# Editing a nanobody against a SiaC family protein

The starting design is a 114-residue nanobody that sits against a helix, loop and strand of a SiaC family regulatory phosphoprotein domain-containing protein from unclassified Bacteroidota. All structures and binding outcomes here are computed, not measured.

Target sequence: MKPLIIEPTFDTPEIVLDKQKGHFSFSGRSMPENPKEFFNPIIEWIDSYMKNPLNETHVIFKLEYFNTVSSRRIMEILEQFSELLNSGNKIKIDWYYEENDLDMKKAGEEFSIIVGIPIETLIVN

Starting nanobody: QVQLQESGGGLVQAGGSLRLSCAASGSDISSSAAGWYRQAPGKQREFVAISSETLIYYAGSVKGRFTISRDNAKNTVYLQMNSLEPEDTAVYYCNVLVSSELYWGQGTQVTVSA

Structure prediction before any mutation:
């Protein structure tokens, strides 16, 4: 399975989805002008990954900002990864926030409830 | 160690109402994110509702019929279920996030007959 690597811009996050290295990360800012065009390849990649996932999947979110449209897409991505629990696979999700960004911490906590999986909130610093 | 106990389930005819309760002990959950889930036989567990300090949100299938609420004095989260349909039949679970740990209750059965 080929990795999906998207370089960051001011408006779009860095995406690294690499099954062979076991590296799954989302970092930076998310306010894409065309959310469907940006997120659809990511959602499709994850759909394919779920057909033959690793025994343990560790996903890292290190987002500085995301808008409302991106919030819905992030929730969809988290829901995809949560399906690993239904197949007996392990999932670990780390959600980083800057110490002064308690709204980002709360977002991770809300996603944890909405998706129904533990999300560990961690301070960047 | 947070413990959650659901109650209020039962048998009800279609169109009826039930109110579920989720009583928490071991920690004050007044400022915690809390939610409701359900699982029908042979199906995956599905999200129903969340309440947090900044958000109240519902799954599309229950929006307008279900209402999540809290009584902080009783350390309890509620789910008011109106206009119940047979497809709402499931075991209902509450969950709460405390210190990055997700706690689940043992569930309460809701059965909606035609």
């Amino acid at each position: 399975m080929k990795p999906l690597i998207i370089e960051p811009t001011f408006d779009t996050p860095e995406i690294v989805l690499d099954k062979q290295k076991g590296h799954f990360s989302f970092s930076g800012r998310s306010m894409p002008e065309n959310p469907k065009e940006f997120f659809n390849p990511i959602i499709e990649w994850i759909d394919s990954y779920m057909k033959n996932p690793l025994n343990e999947t560790h996903v890292i979110f290190k987002l500085e900002y995301f808008n409302t449209v991106s919030s819905r897409r992030i929730m969809e991505i988290l829901e995809q990864f949560s399906e690993l629990l239904n197949s007996g696979n392990k999932i670990k999700i780390d959600w980083y926030y800057e110490e002064n960004d308690l709204d980002m911490k709360k977002a991770g906590e809300e996603f944890s409830i909405i998706v129904g999986i533990p999300i560990e909130t961690l301070i960047v610093n | 160690q947070v413990q959650l106990q659901e109650s209020g389930g039962g048998l009800v005819q279609a169109g009826g109402s039930l109110r579920l309760s989720c009583a928490a002990s071991g920690s004050d959950i007044s400022s915690s994110a809390a939610g409701w889930y359900r699982q029908a036989p042979g199906k995956q567990r599905e999200f129903v509702a969340i309440s947090s300090e900044t958000l109240i949100y519902y799954a599309g299938s229950v929006k307008g019929r279900f209402t999540i609420s809290r009584d902080n004095a009783k350390n309890t989260v509620y789910l008011q279920m109106n206009s119940l349909e047979p497809e709402d039949t499931a075991v209902y679970y509450c969950n709460v996030l405390v210190s990055s740990e997700l706690y689940w209750g043992q569930g309460t059965q809701v059965t909606v007959s035609a």

Numbering is sequential along each chain and follows no antibody scheme.

The binder's Ala33, Phe47, Ile50 and Leu97 cover target Ile113 and Ile114 on the helix, while its second binding loop, CDR2, meets target Lys106 and Glu110. Binder Tyr37, Leu102 and Trp104 rest on the target loop at Gly116, and binder Ser100 reaches the strand.

Every edit is to the binder. Each mutant is made from and compared with the baseline, the best design so far.

## Thr54 to Val, Tyr57 to Arg

Does changing threonine 54 to valine and tyrosine 57 to arginine weaken or strengthen the predicted grip? It weakens it greatly. Thr54 donates or accepts a hydrogen bond at target Glu110, which valine's side chain cannot do, and Tyr57 has no steady contact. The mutant cannot be placed reliably, and neither edit can be singled out.

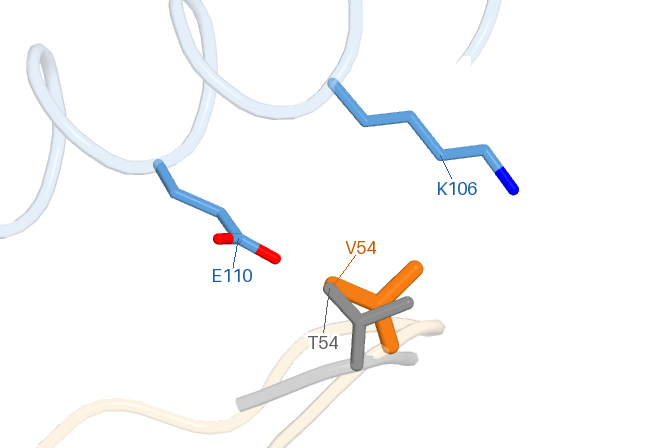
Threonine 54 to valine, old side chain gray and new orange, with target Lys106 and Glu110 in blue. Throughout, dashed lines are the polar contacts of just the one model drawn; a bond that most other predictions lack is treated as absent in the text.

## Ser52 to Val, Leu97 to Tyr

Where does serine 52 to valine with leucine 97 to tyrosine land relative to the baseline? Far below it in predicted binding. Ser52 hydrogen-bonds to target Glu110, and Leu97 lies against target Glu109, Ser112 and Ile113. Losing the serine hydroxyl may matter, but the edits come together and the new pose is uncertain.

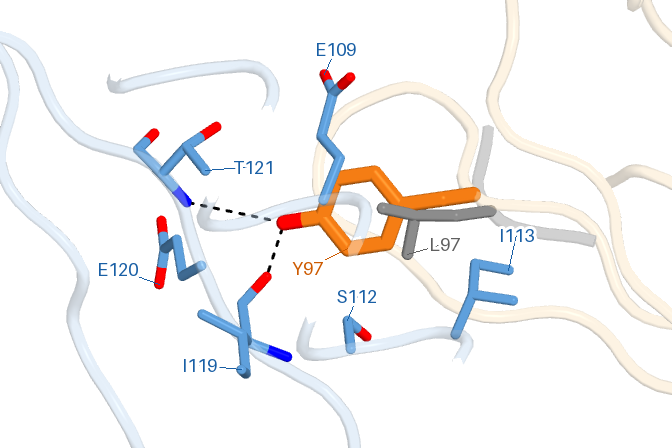
Leucine 97 to tyrosine, with target Glu109, Ser112, Ile113 and Ile119.

## Leu55 to Val

Does leucine 55 to valine bring stronger binding than the baseline's? No, predicted binding weakens. Leu55 rests against target Glu110. Valine is shorter and branches nearer the backbone, so it may fit less well, though no dependable pose confirms this.

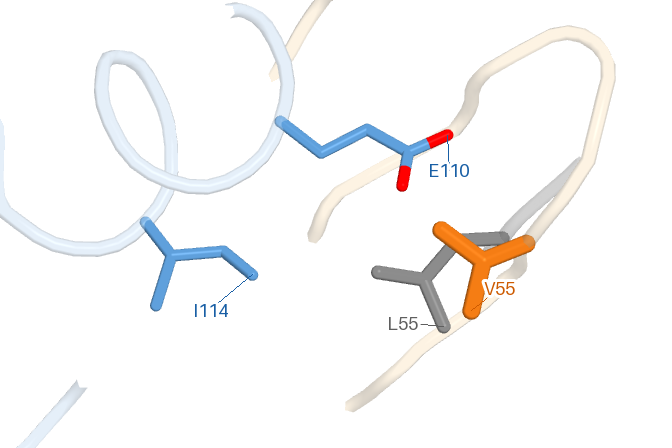
Leucine 55 to valine, with target Glu110 and Ile114.

## Leu55 to Ile, Leu102 to Arg

Do leucine 55 to isoleucine and leucine 102 to arginine loosen or tighten the modelled grip? They loosen it greatly. Leu55 touches target Glu110, and Leu102 covers target Gly116, Ile117 and Pro118. The mutant has no clear placement. A charge plausibly suits that nonpolar loop poorly, but either edit could contribute.

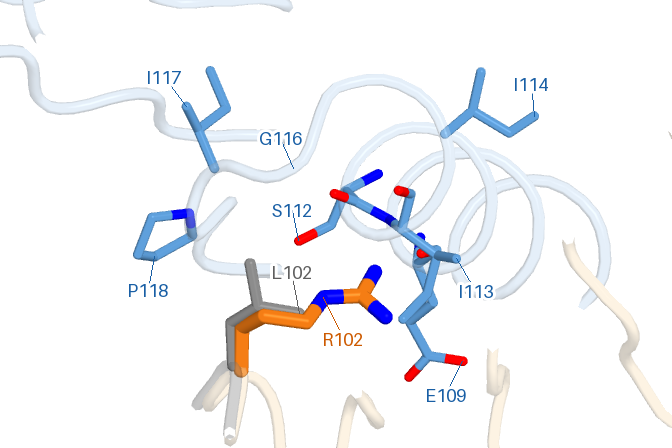
Leucine 102 to arginine, overlaid on the earlier pose, with target Gly116, Ile117 and Pro118.

## Ser31 to Asp, Ser32 to Asp

Where do serine 31 to aspartate and serine 32 to aspartate leave predicted binding? Below the baseline. Neither serine touches the target steadily and the mutant's pose is unresolved, so contacts do not explain the loss.

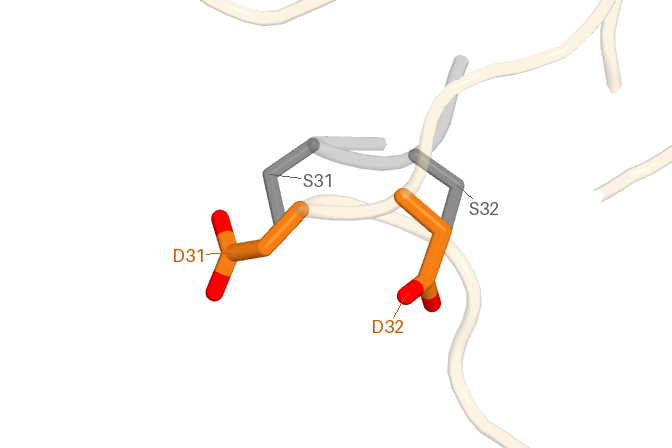
Serines 31 and 32 to aspartate, with no target residue close enough to draw.

## Gly35 to Ser, Tyr57 to Glu

Do glycine 35 to serine and tyrosine 57 to glutamate improve binding? No, it is predicted to be much weaker. Gly35 only grazes target Ile113, and Tyr57 has no lasting contact. With no trustworthy pose for the mutant, the cause stays open.

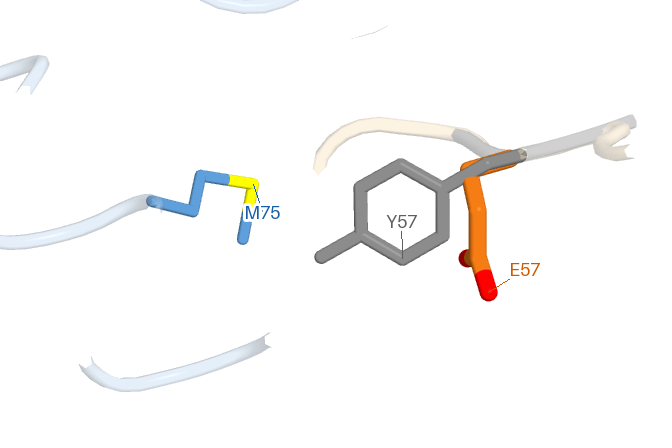
Tyrosine 57 to glutamate, overlaid on the earlier pose, with target Met75.

## Ile50 to Val, Ser52 to Lys

Does isoleucine 50 to valine with serine 52 to lysine weaken or strengthen the computed grip? It weakens it sharply. Ile50 spans target Glu110, Ile113 and Ile114, and Ser52 hydrogen-bonds to that glutamate. Valine offers less surface, and lysine may be too long despite its complementary charge. Both ideas are inferences, as the mutant's position is uncertain.

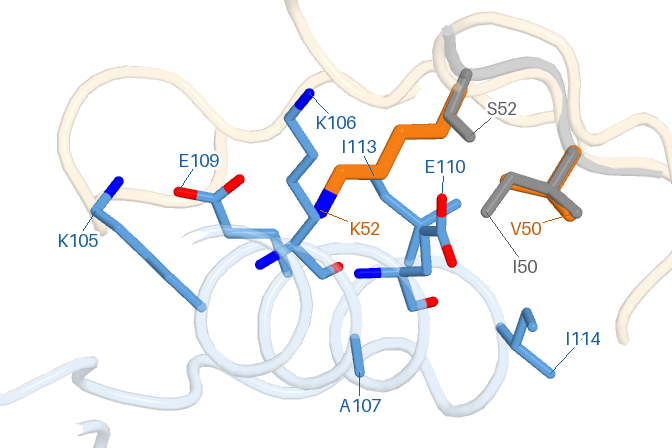
Isoleucine 50 to valine and serine 52 to lysine, overlaid on the earlier pose, with target Glu110, Ile113 and Ile114.

## Thr54 to Asp, Leu97 to Phe

Where does threonine 54 to aspartate with leucine 97 to phenylalanine land? Above the baseline in predicted binding, so both edits carry forward. Phe97 keeps leucine's contacts with target Glu109, Ser112 and Ile113 and also reaches Ile119. Target Ile113 gains contact with binder Asn95 and Leu102 while losing its packing against binder Ala33.

Asp54 gives up threonine's hydrogen bond and sets a negative charge beside target Glu110. The larger ring may outweigh that apparent cost, but neither edit is tested alone.

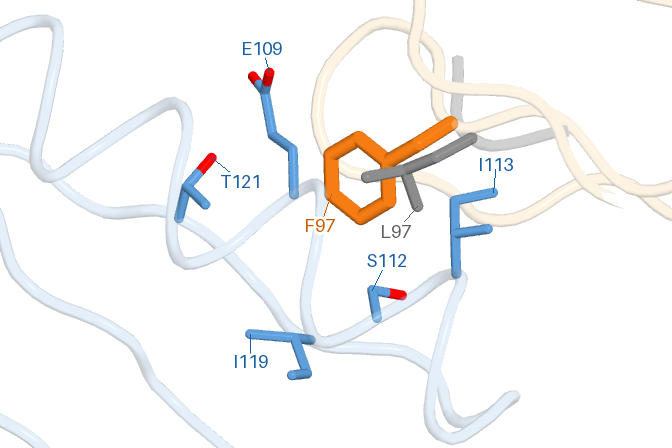
Leucine 97 to phenylalanine, with target Glu109, Ser112, Ile113 and Ile119.

## Ala34 to Asp, Gly35 to Leu

Do alanine 34 to aspartate and glycine 35 to leucine bring stronger binding than the new baseline's? No, predicted binding falls steeply. Both original residues just brush target Ile113, and the mutant lacks a reliable pose. Added charge or bulk may disturb the nanobody's own packing.

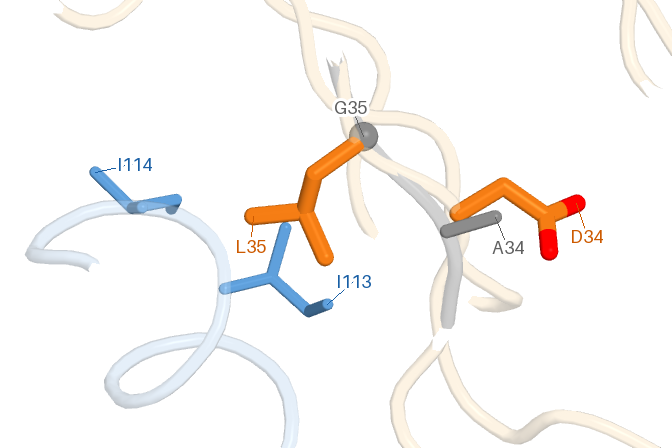
Alanine 34 to aspartate and glycine 35 to leucine, overlaid on the earlier pose, with target Ile113 and Ile114.

## Leu55 to Ile

Does leucine 55 to isoleucine alone loosen or tighten the predicted grip? It loosens it. Ile55 still touches target Glu110, and binder Ala33 regains its packing on target Ile113, so contacts do not explain the drop. As with valine, branching near the backbone may be unwelcome.

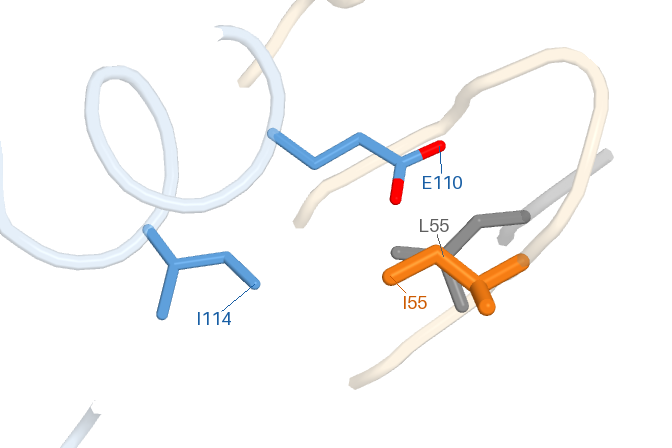
Leucine 55 to isoleucine, with target Glu110 and Ile114.

## Phe97 to Tyr

Where does phenylalanine 97 to tyrosine stand against the baseline? Far above it in predicted binding, and this mutant becomes the baseline. The ring keeps its contacts with target Glu109, Ser112, Ile113 and Ile119 and adds a hydrogen bond to the Ile119 backbone. Only a hydroxyl is new, so that bond likely anchors an already well-seated ring.

The gain comes although binder Gln44 loses contact with target Asn86, binder Tyr37 stops packing against target Gly116, and binder Asp54 nears the like-charged target Asp103. It also suggests that valine 52 is the liability in the earlier mutant carrying Tyr97, though the backgrounds differ.

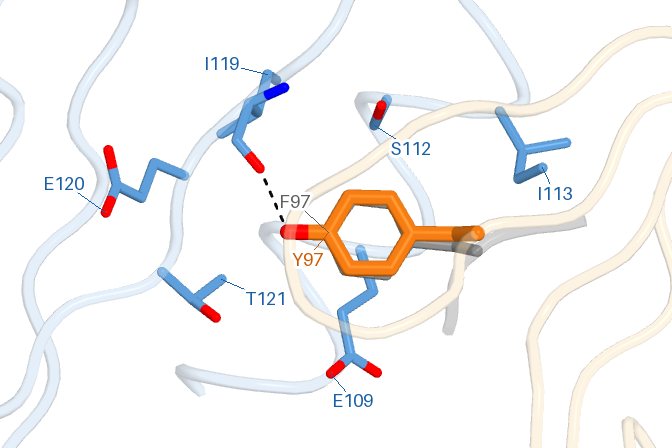
Phenylalanine 97 to tyrosine, with target Glu109, Ser112, Ile113 and Ile119.

## Leu102 to Thr

Does leucine 102 to threonine strengthen binding? No, modelled binding is far weaker. Leu102 now covers target Ile113, Gly116 and Ile117. The mutant cannot be positioned with confidence, but threonine is probably too small and polar for this patch.

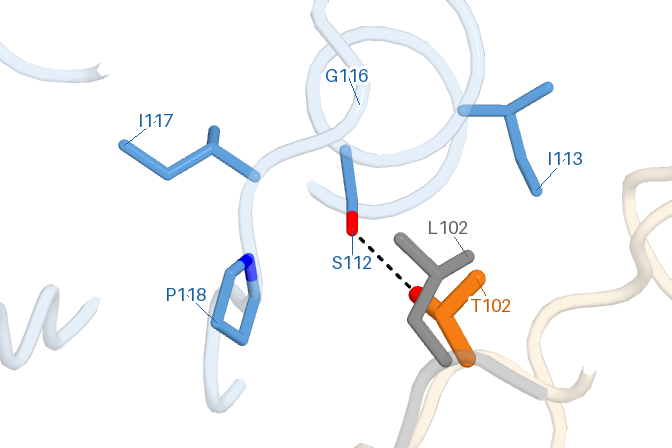
Leucine 102 to threonine, with target Ile113, Gly116 and Ile117.

## Asn95 to Phe

Does asparagine 95 to phenylalanine weaken or strengthen the expected grip? It weakens it. Phe95 still touches target Ile113, but the binder shifts. Its Tyr57 gains contact with target Met75 and Ile114, while its Tyr37 loses hydrogen bonds to the target backbone at Ile114 and Gly116, and its Ile50 leaves target Glu110. The ring seems too bulky for the previous fit.

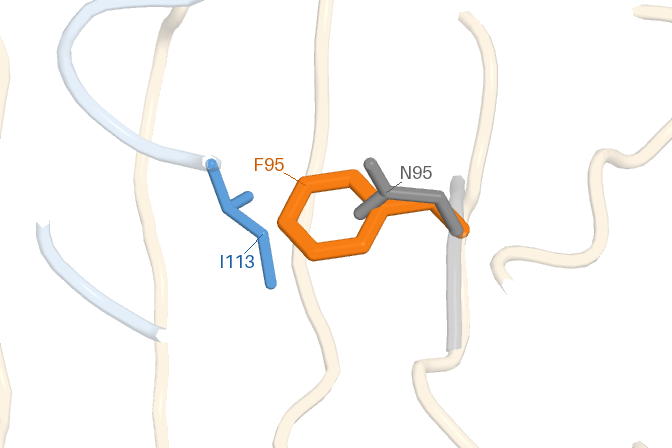
Asparagine 95 to phenylalanine, the old binder overlaid on the new pose, with target Ile113.

## Ala33 to Leu

Where does alanine 33 to leucine land? Far below the baseline in predicted binding. Ala33 lightly touches target Glu109 and Ile113. Leucine may crowd that helix, although the mutant's pose is too uncertain to show it.

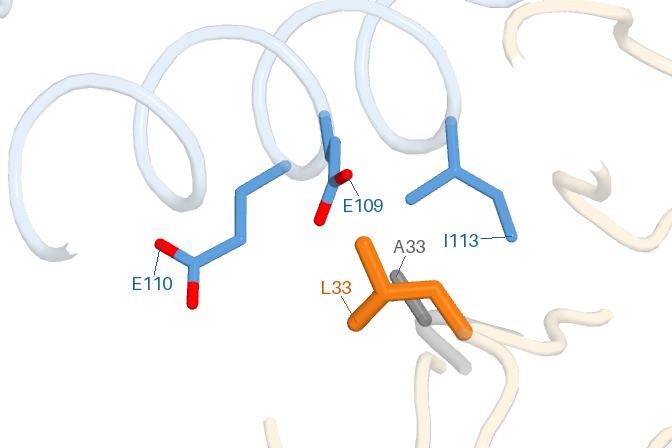
Alanine 33 to leucine, with target Glu109, Glu110 and Ile113.

## Ile50 to Arg, Leu102 to Asp

Do isoleucine 50 to arginine and leucine 102 to aspartate bring stronger binding? No, computed binding is much weaker. Both original side chains lie on the hydrophobic surface around target Ile113, and no convincing pose emerges without them. Burying either charge there is probably costly.

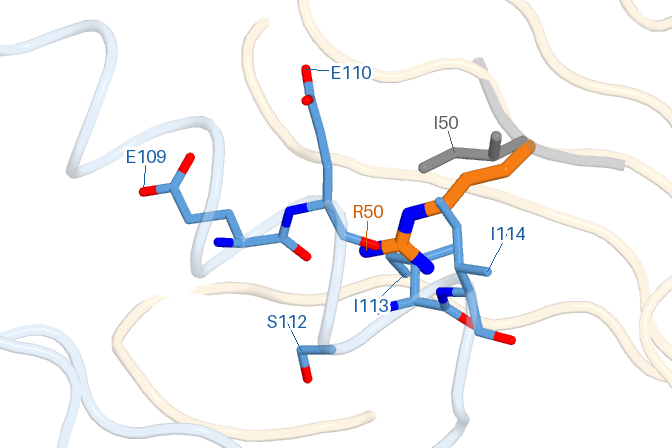
Isoleucine 50 to arginine, overlaid on the earlier pose, with target Glu110, Ile113 and Ile114.

## Leu102 to Lys

Does leucine 102 to lysine loosen or tighten the predicted grip? It loosens it greatly. Leucine's contacts with target Ile113, Gly116 and Ile117 give way to an uncertain placement. Lysine has ample length, so this position seems to need nonpolar character as well as reach.

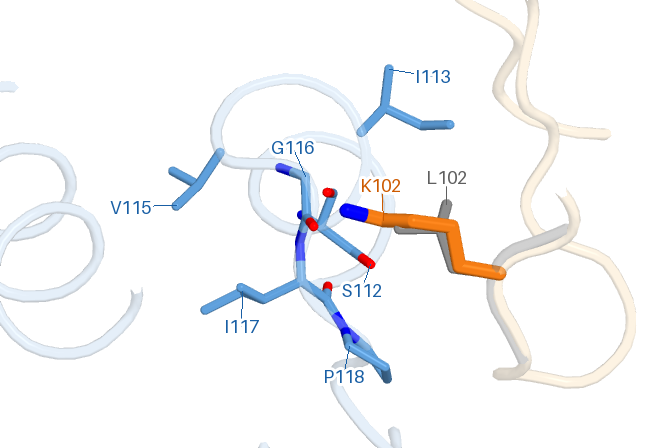
Leucine 102 to lysine, overlaid on the earlier pose, with target Ile113, Gly116 and Ile117.

## Ala34 to Pro

Where does alanine 34 to proline leave modelled binding? Far below the baseline. Either residue only skims target Ile113. Elsewhere, binder Asn95 loses target Ile113 and binder Trp104 loses target Gly116. Binder Asp54 trades its closeness to target Glu110 for a salt bridge with target Lys106, and binder Leu102 gains target Ser112. These mixed changes do not clearly explain the loss, and proline may instead strain the nanobody's backbone.

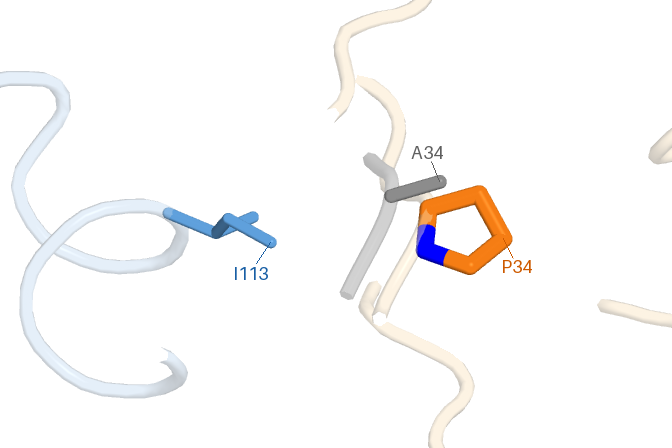
Alanine 34 to proline, with target Ile113.

## Ser52 to Asn, Leu55 to Arg

Do serine 52 to asparagine and leucine 55 to arginine improve binding? No, it is predicted to weaken greatly. Both original residues touch target Glu110, serine with a hydrogen bond, and the mutant has no dependable pose. Close fit may matter more here than an opposite charge, though the edits cannot be separated.

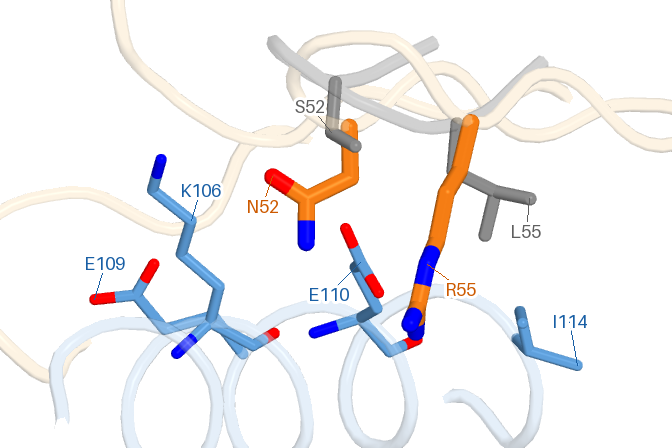
Serine 52 to asparagine and leucine 55 to arginine, overlaid on the earlier pose, with target Lys106 and Glu110.

## The final design and what the target wants

The best design carries threonine 54 to aspartate and leucine 97 to tyrosine, and is predicted to bind far better than the start.

Final sequence: QVQLQESGGGLVQAGGSLRLSCAASGSDISSSAAGWYRQAPGKQREFVAISSEDLIYYAGSVKGRFTISRDNAKNTVYLQMNSLEPEDTAVYYCNVYVSSELYWGQGTQVTVSA

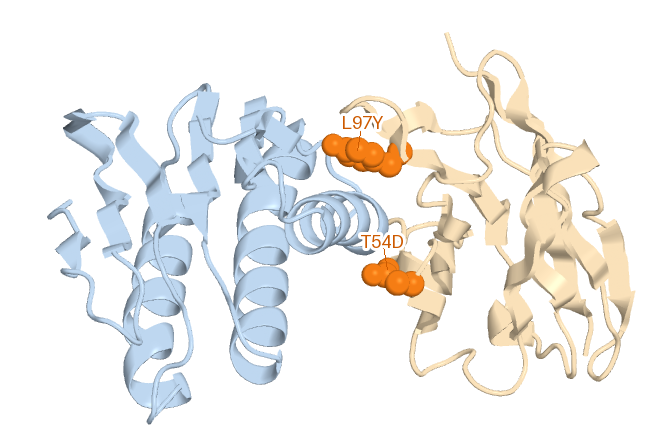
The final complex, target pale blue and binder pale orange, with side chains that differ from the start as orange spheres.

The predictions favor nonpolar cover over target Ile113, Ile114 and the adjoining loop, supplied by binder Phe47, Ile50, Leu102 and Trp104. They also favor hydrogen bonds to the target backbone, from binder Tyr37, Ser100 and especially Tyr97, whose ring spans helix and loop while it bonds to target Ile119.

Along the helix's charged stretch, the favored binder keeps a small hydroxyl-bearing Ser52 and Leu55 against target Glu110, and its Glu53 forms a salt bridge with target Lys106. Binder Asp54 is tolerated, with no evidence that it helps on its own.

On the binder, the predictions argue against polar or charged residues at 102, valine or isoleucine at 55, bulk at 33 or 95, and proline at 34. Replacing Ile50 or Ser52 also looks unfavorable, though that evidence comes only from paired edits.